Engineer: The site on this bacterial HicA family addiction module toxin is rich in lysine and arginine, with a tryptophan and a proline among them. How does an 80-residue minibinder cover the nonpolar parts while accommodating so much positive charge?

The target sequence is: MAISHDAWRQVKNITAEKIIRALKRDGWEQEHSRGATIGFTKNRGAPLAPSRVVVHYHPKKTYKPKLLKQILSDIGWDDSDLMRLKLIRKGKKSKKSD

The starting binder is: PSRRYRELLRALKRVARRNGFSADHAEFILDLLWDEYGEELDREVKVEPLESYVREIARDFGIGISERAVRDIVEAVRRN

A model of the two together, with the target as the first chain:
């Protein structure tokens, strides 16, 4: 996974609902699921097997960094994907810190 | 931000200067550590899991730091 510092700062508080909506916009199909775990698949075309990811759904909570990083890595989104899916905005300068 | 966060940031900026990586990278690494562990960062988290996570952060976000820098970051976190 190769997302920038600016991309991370913009998505670090993303909710499960927003990820799920973005997955659907990105062509992932929701599988039947039980409980809080929701599976998604995306066809990559023969002879490749479909890609699969699992999203833990917690409607009132955000993700801790390790879990979110793993989810984004499993999906395979980079900065350009995140911009296309409107999860981050284009090219803002970093806030300076002392 | 809490007093402890500010002390950790100062310490990690010193580590950055000593090891030749930027203060912005030091802040980014601290923010991920702080968001993951919070105020329990130095109390219940063992050295090896912390070093592994710092190494993972550096790899995943393209931050070029040495193994010495990884050790220095974790030492600074656990000392403060």
């Amino acid at each position: 996974m190769a997302i920038s510092h600016d991309a991370w700062r913009q998505v670090k508080n993303i909710t499960a609902e927003k990820i799920i909506r973005a997955l659907k916009r990105d062509g992932w199909e929701q599988e039947h699921s039980r409980g809080a775990t929701i599976g998604f698949t995306k066809n990559r075309g023969a002879p490749l097997a479909p890609s699969r990811v699992v999203v833990h759904y917690h409607p009132k909570k955000t993700y801790k960094p390790k879990l979110l990083k793993q989810i984004l890595s499993d999906i395979g989104w980079d900065d350009s994907d995140l911009m296309r899916l409107k999860l981050i905005r284009k090219g803002k300068k970093s806030k300076k810190s002392d | 931000p809490s007093r402890r966060y500010r002390e950790l940031l100062r310490a990690l900026k010193r580590v950055a200067r000593r090891n030749g990586f930027s203060a912005d990278h030091a802040e980014f690494i601290l923010d991920l550590l702080w968001d993951e562990y919070g105020e329990e960062l130095d109390r219940e988290v063992k050295v090896e899991p912390l070093e592994s996570y710092v190494r993972e952060i550096a790899r995943d976000f393209g931050i070029g730091i040495s193994e010495r820098a990884v050790r220095d970051i974790v030492e600074a976190v656990r000392r403060n």

Analyst: It presents helices 2 and 3. Binder D24 and D35 form salt bridges with target R9 and K12, while E56 and D60 pair with target K69. Binder F28, L32 and F61 lie against target W8, and E36 and Y53 meet target K66. All structures and binding effects here come from computational prediction, not from laboratory measurement.

Engineer: What happens with E27K, F28T and E36Y, all in the binder's helix 2?

Analyst: The modelled interface deteriorates sharply, leaving no reliable pose. Binder F28 covers target H5 and W8, and E36 rests on target P65 and K66, hydrogen bonding to the latter's backbone. Losing the ring or the carboxylate could explain it. E27 has no steady contact.

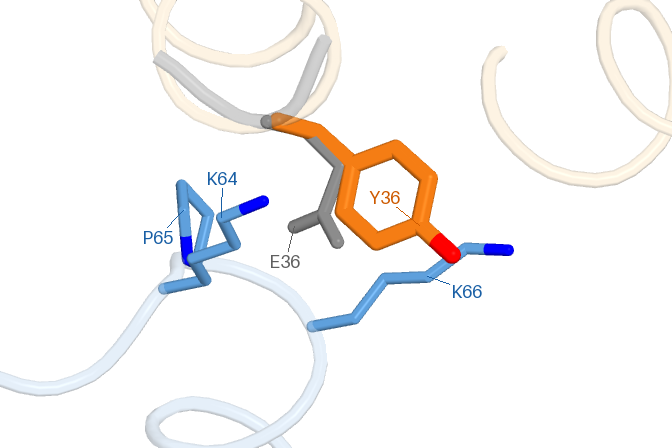
Binder E36Y is overlaid on the earlier pose near target K64, P65 and K66, with the old side chain gray, the new one orange and target residues blue. Only one of the repeated predictions is pictured each time, with dashes for its possible hydrogen bonds; the text goes by what most predictions agree on, which may be fewer bonds.

Engineer: And D24S with D35Q, on the same helix?

Analyst: They are predicted to impair binding severely. Neutral side chains cannot keep the salt bridges to target R9 and K12, which plausibly explains why no dependable pose emerges.

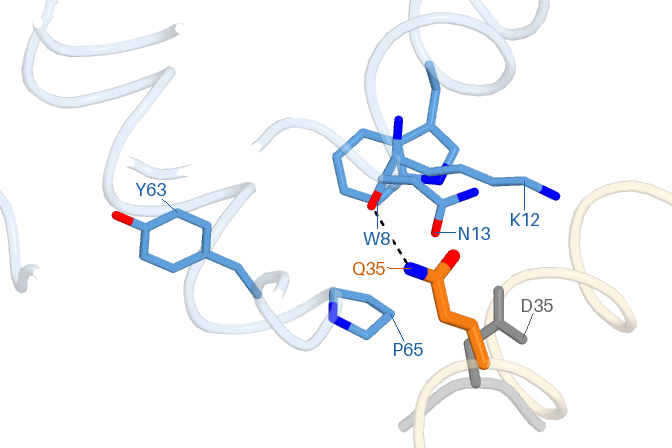
Binder D35Q is shown with target W8, K12, N13, Y63 and P65.

Engineer: What about K13E in helix 1 with E36K?

Analyst: Again the modelled interface deteriorates badly, and the binder's placement is uncertain. Binder K13 has no steady contact, but E36K puts a positive charge beside target K66, so repulsion is a reasonable suspect.

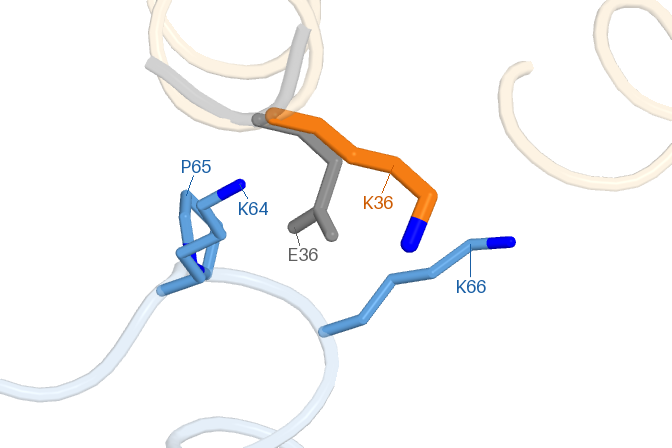
Binder E36K is overlaid on the earlier pose beside target K64, P65 and K66.

Engineer: How does E27K fare with Y53A in helix 3?

Analyst: The pair is predicted to impair binding greatly, with no trustworthy pose. Alanine removes the ring lying against target K66, while E27K makes the binder more positive toward an already positive partner. Either could contribute.

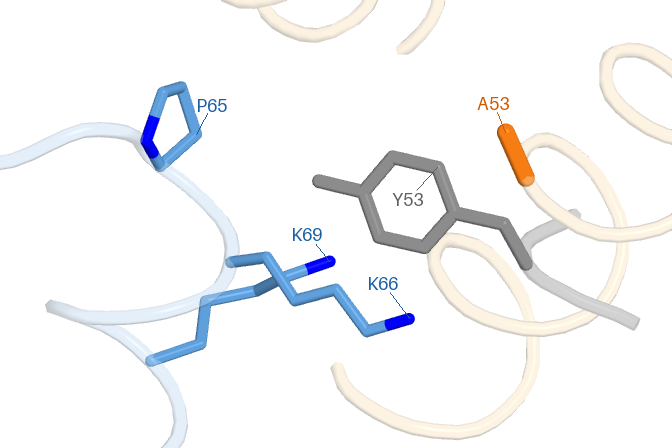
Binder Y53A is shown with target P65, K66 and K69.

Engineer: Suppose the variant carries E7R in helix 1 and Y53W.

Analyst: The modelled interface improves, and this becomes the running best. Tyrosine touches only target K66, whereas tryptophan reaches P65 and K69 as well. Its broad ring probably suits the proline and the hydrocarbon stems of the lysines. Binder position 7 has no steady contact before or after, though its contribution cannot be separated.

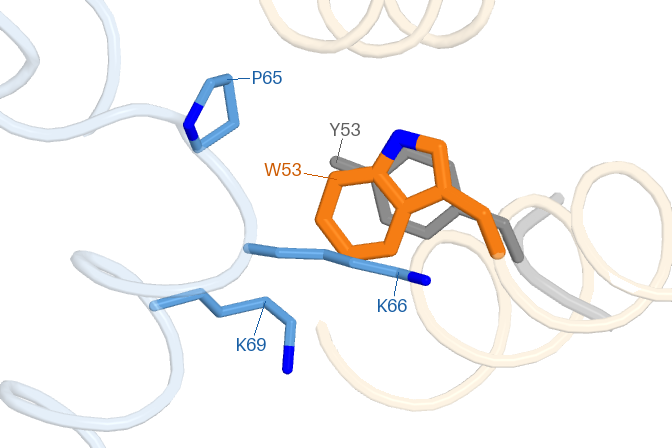
Binder Y53W is shown with target P65, K66 and K69.

Engineer: On that design, what do D35S and, in helix 3, D60Q do?

Analyst: They are predicted to impair binding heavily. Binder D35 pairs with target K12 and touches P65, while D60 pairs with target K69. With both charges gone, the binder finds no convincing position.

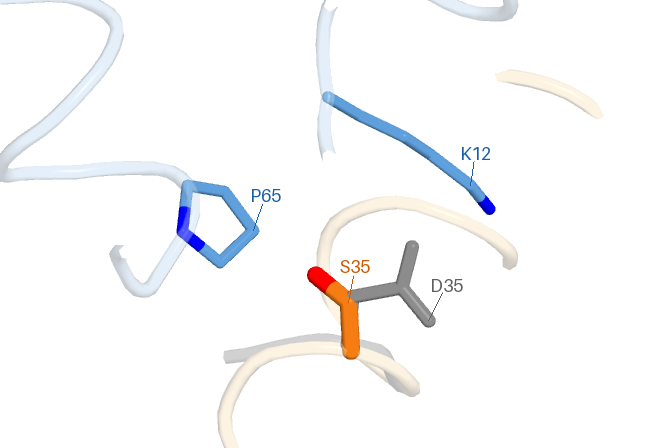
Binder D35S is overlaid on the earlier pose near target K12 and P65.

Engineer: What of H25S in helix 2, D35M and W53Y?

Analyst: The modelled interface deteriorates drastically, and the pose is unresolved. Binder H25 only grazes target H5. Likelier causes are methionine's inability to form a salt bridge with target K12 and the loss of tryptophan's reach.

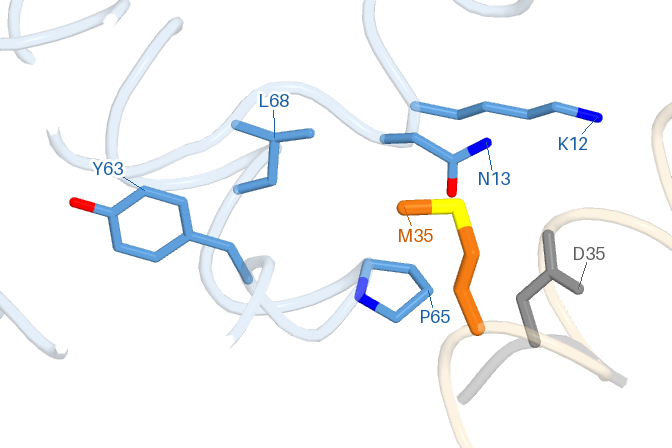
Binder D35M is shown with target K12, N13, Y63, P65 and L68.

Engineer: And if D35E accompanies W53Y?

Analyst: That is predicted to impair binding greatly too, although a pose remains. Glutamate keeps the bridge to target K12 and the contact with P65. Tyrosine retreats to target K66 alone, and binder E56 stops resting against target K69. The smaller ring or the longer acid may be responsible, but retaining the charge does not suffice here.

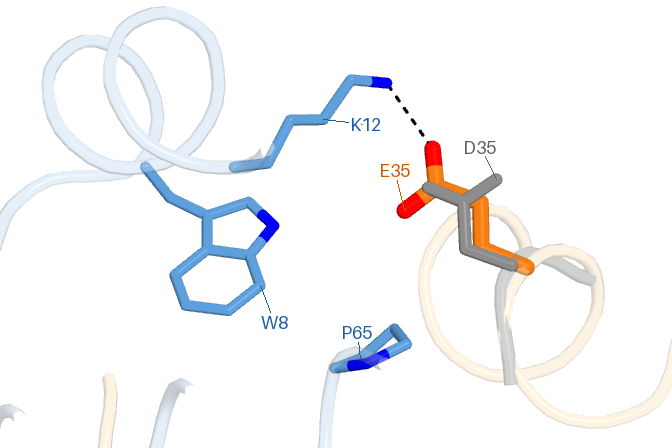
Binder D35E is shown with target W8, K12 and P65.

Engineer: How about L12F in helix 1, H25D, and E39D in a loop?

Analyst: The modelled interface deteriorates steeply, with no credible pose. Binder L12 and E39 have no steady target contact, and H25 merely brushes target H5, so the contacts do not explain this.

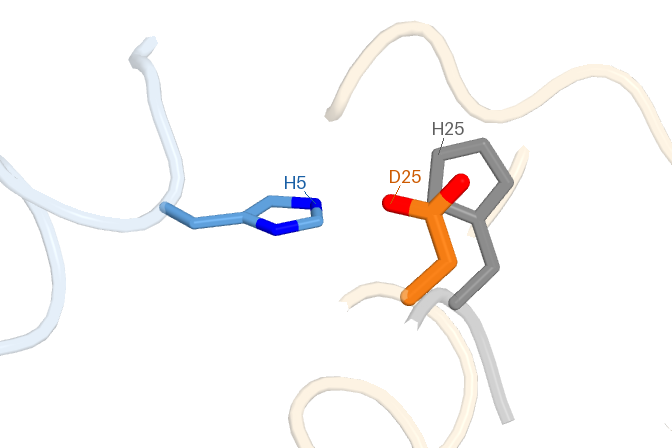
Binder H25D is shown with target H5.

Engineer: What if L12F comes with P49D in helix 3 and G62L in a loop?

Analyst: This variant is predicted to improve binding and becomes the running best. Proline has no steady contact, whereas D49 forms a salt bridge with target K66. Binder F12 and L62 stay off the target. Elsewhere, binder F28 reaches target R9, L32 meets target P65, and Y37 hydrogen bonds to target K66. The added acid may help, but it is not isolated.

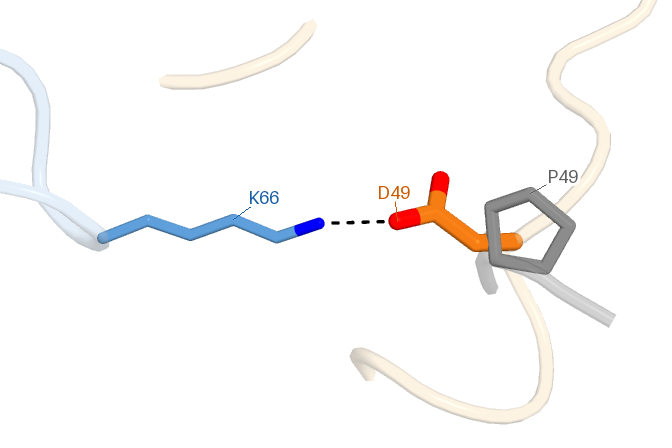
Binder P49D is shown with target K66.

Engineer: From there, what do D24Y and W53Y do?

Analyst: The modelled interface deteriorates. Binder Y24 lies against target H5 but gives up the bridge to R9. Y53 touches only target K66, binder D49 loses its bridge, and E56 no longer leans on target K69. This resembles the earlier tyrosine pose, suggesting that tryptophan also supports its neighbours.

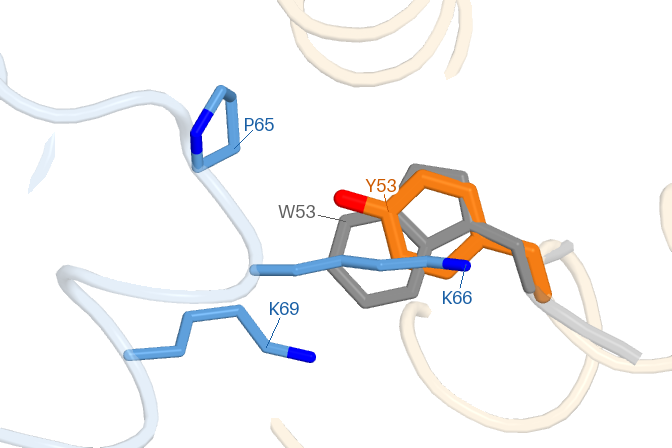
Binder W53Y is shown with target P65, K66 and K69.

Engineer: And D24I, H25S and D35N together?

Analyst: They are predicted to impair binding severely, and no clear pose survives. The charges facing target R9 and K12 go, as does the histidine against target H5. Asparagine resembles aspartate in shape but cannot form a salt bridge.

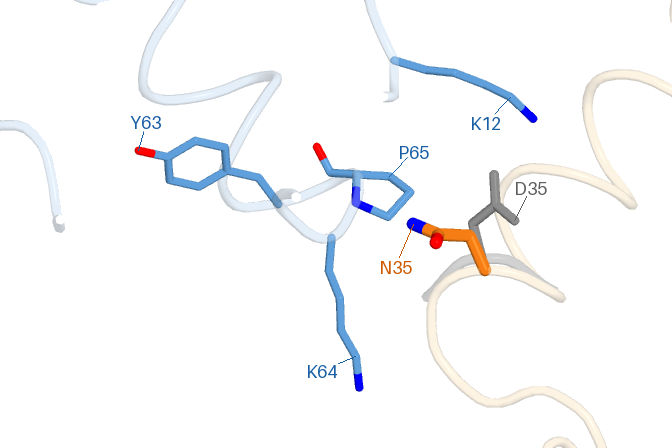
Binder D35N is overlaid on the earlier pose near target K12, Y63, K64 and P65.

Engineer: What about F28L, D35E and E36S?

Analyst: The modelled interface deteriorates greatly, without a dependable pose. Leucine lacks the flat ring spanning target H5, W8 and R9. Serine is probably too short to replace glutamate along target K64, P65 and K66, and the acid facing target K12 lengthens. Their separate effects are unknown.

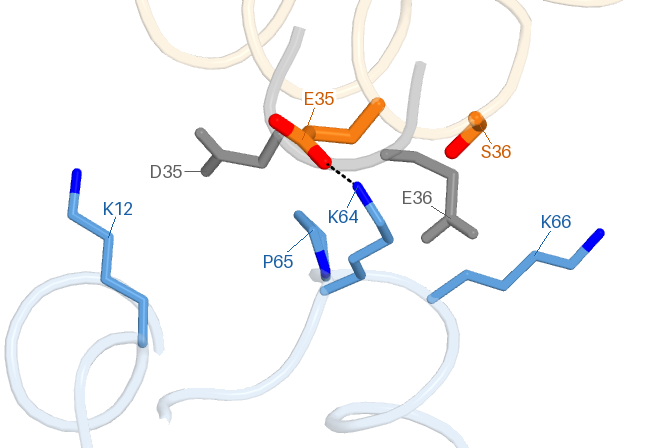
Binder D35E and E36S are shown with target K12, K64, P65 and K66.

Engineer: How do D35S, E36M and W53F fare?

Analyst: They are predicted to impair binding drastically, leaving the placement uncertain. All alter side chains around target P65. The acids facing target K12 and K66 disappear and the ring shrinks, so methionine's nonpolar length apparently cannot compensate.

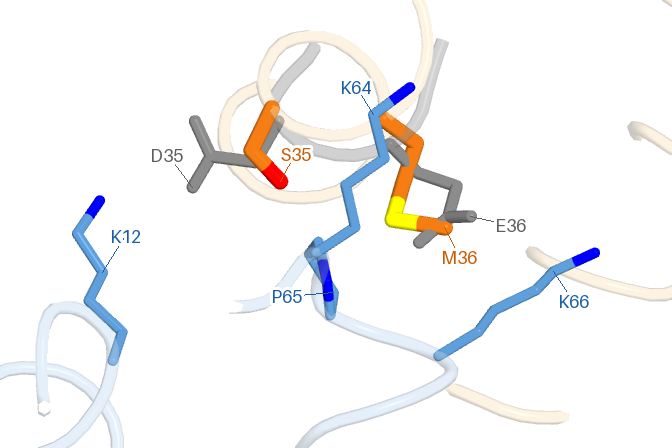
Binder E36M and D35S are overlaid on the earlier pose near target K12, K64, P65 and K66.

Engineer: And F28S and E36N, with F61V in helix 3?

Analyst: The modelled interface deteriorates sharply, and no reliable pose remains. Both phenylalanines cover target H5 and W8, and binder F61 also touches target M1. Smaller side chains probably leave that patch exposed, while E36N removes the charge beside target K66.

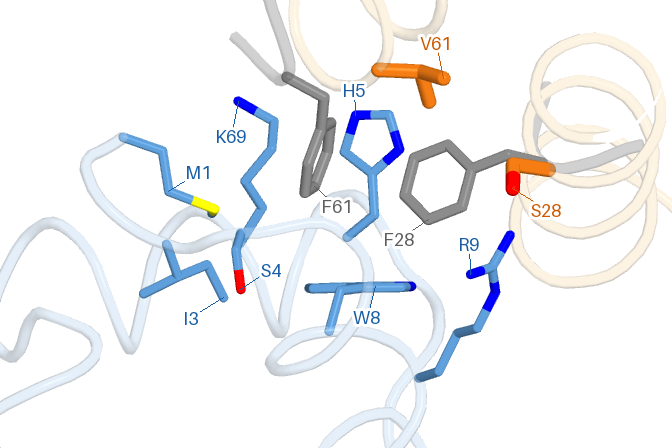
Binder F61V and F28S are overlaid on the earlier pose near target M1, I3, S4, H5, W8, R9 and K69.

Engineer: What does D24E do with V77A in helix 4?

Analyst: The pair is predicted to improve binding, giving a new running best. The contacts do not show why. Binder E24 only skims target R9, where aspartate forms a bridge, F28 loses R9, and D49 loses its bridge to target K66. Binder position 77 remains off the interface.

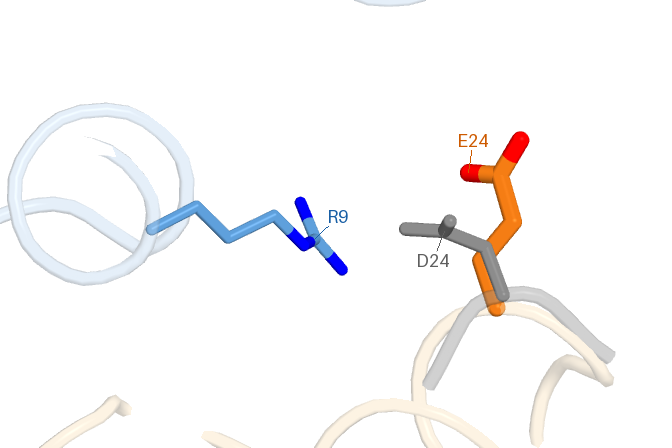
Binder D24E is shown with target R9.

Engineer: And H25G and E39D, with E51L in helix 3?

Analyst: The modelled interface improves, and these replacements carry forward. Glycine gives up histidine's light touch on target H5, and binder D39 and L51 have no steady contact. However, binder E24 now lies against target H5 and hydrogen bonds to it, and F61 meets target K69. Removing histidine may make room for the neighbouring glutamate, though serine and aspartate at position 25 appear only in variants that fare badly, alongside other replacements.

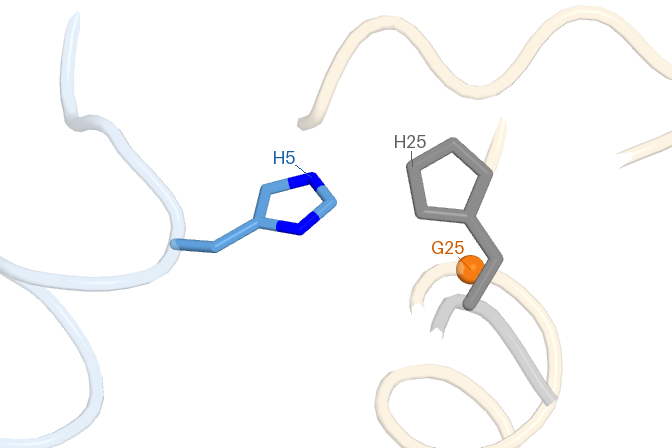
Binder H25G is shown with target H5.

Engineer: Which design comes out best overall?

Analyst: That last variant, which has a well-defined modelled interface and is predicted to bind far better than the start. It carries E7R, L12F, D24E, H25G, E39D, P49D, E51L, Y53W, G62L and V77A.

Its sequence is: PSRRYRRLLRAFKRVARRNGFSAEGAEFILDLLWDEYGDELDREVKVEDLLSWVREIARDFLIGISERAVRDIVEAARRN

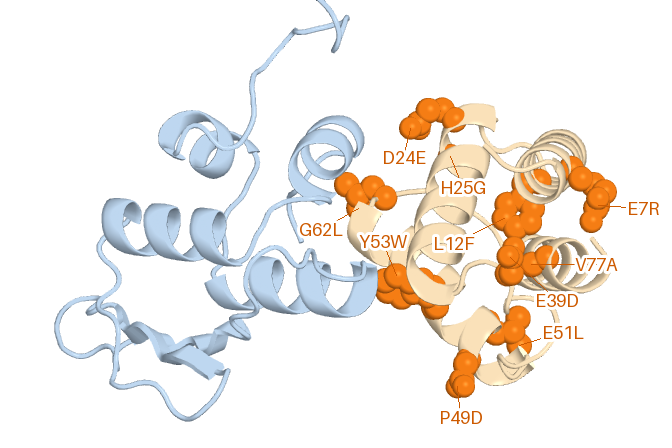
The final complex shows the target in pale blue, the binder in pale orange and side chains that differ from the start as orange spheres.

Engineer: So what does this target want from a binder?

Analyst: The predictions favor nonpolar cover surrounded by acids. Binder F28 and F61 supply rings against target H5 and W8, supported by L32 on W8 and I63 on H5. At binder position 53, a broad tryptophan spans target P65, K66 and K69.

Around these, binder E24 bridges to target R9 and hydrogen bonds to H5, D35 pairs with target K12, and E56 and D60 pair with target K69. Binder E36 follows target K64, P65 and K66, while Y37 hydrogen bonds to K66.

The predictions argue against shrinking those rings, neutralizing the acids at binder positions 24, 35, 36 and 60, or placing lysine at 36. Length may matter too, since glutamate appears in the best design at 24 but only in poorer variants at 35. Because every variant combines replacements, these preferences remain inferences from the pattern.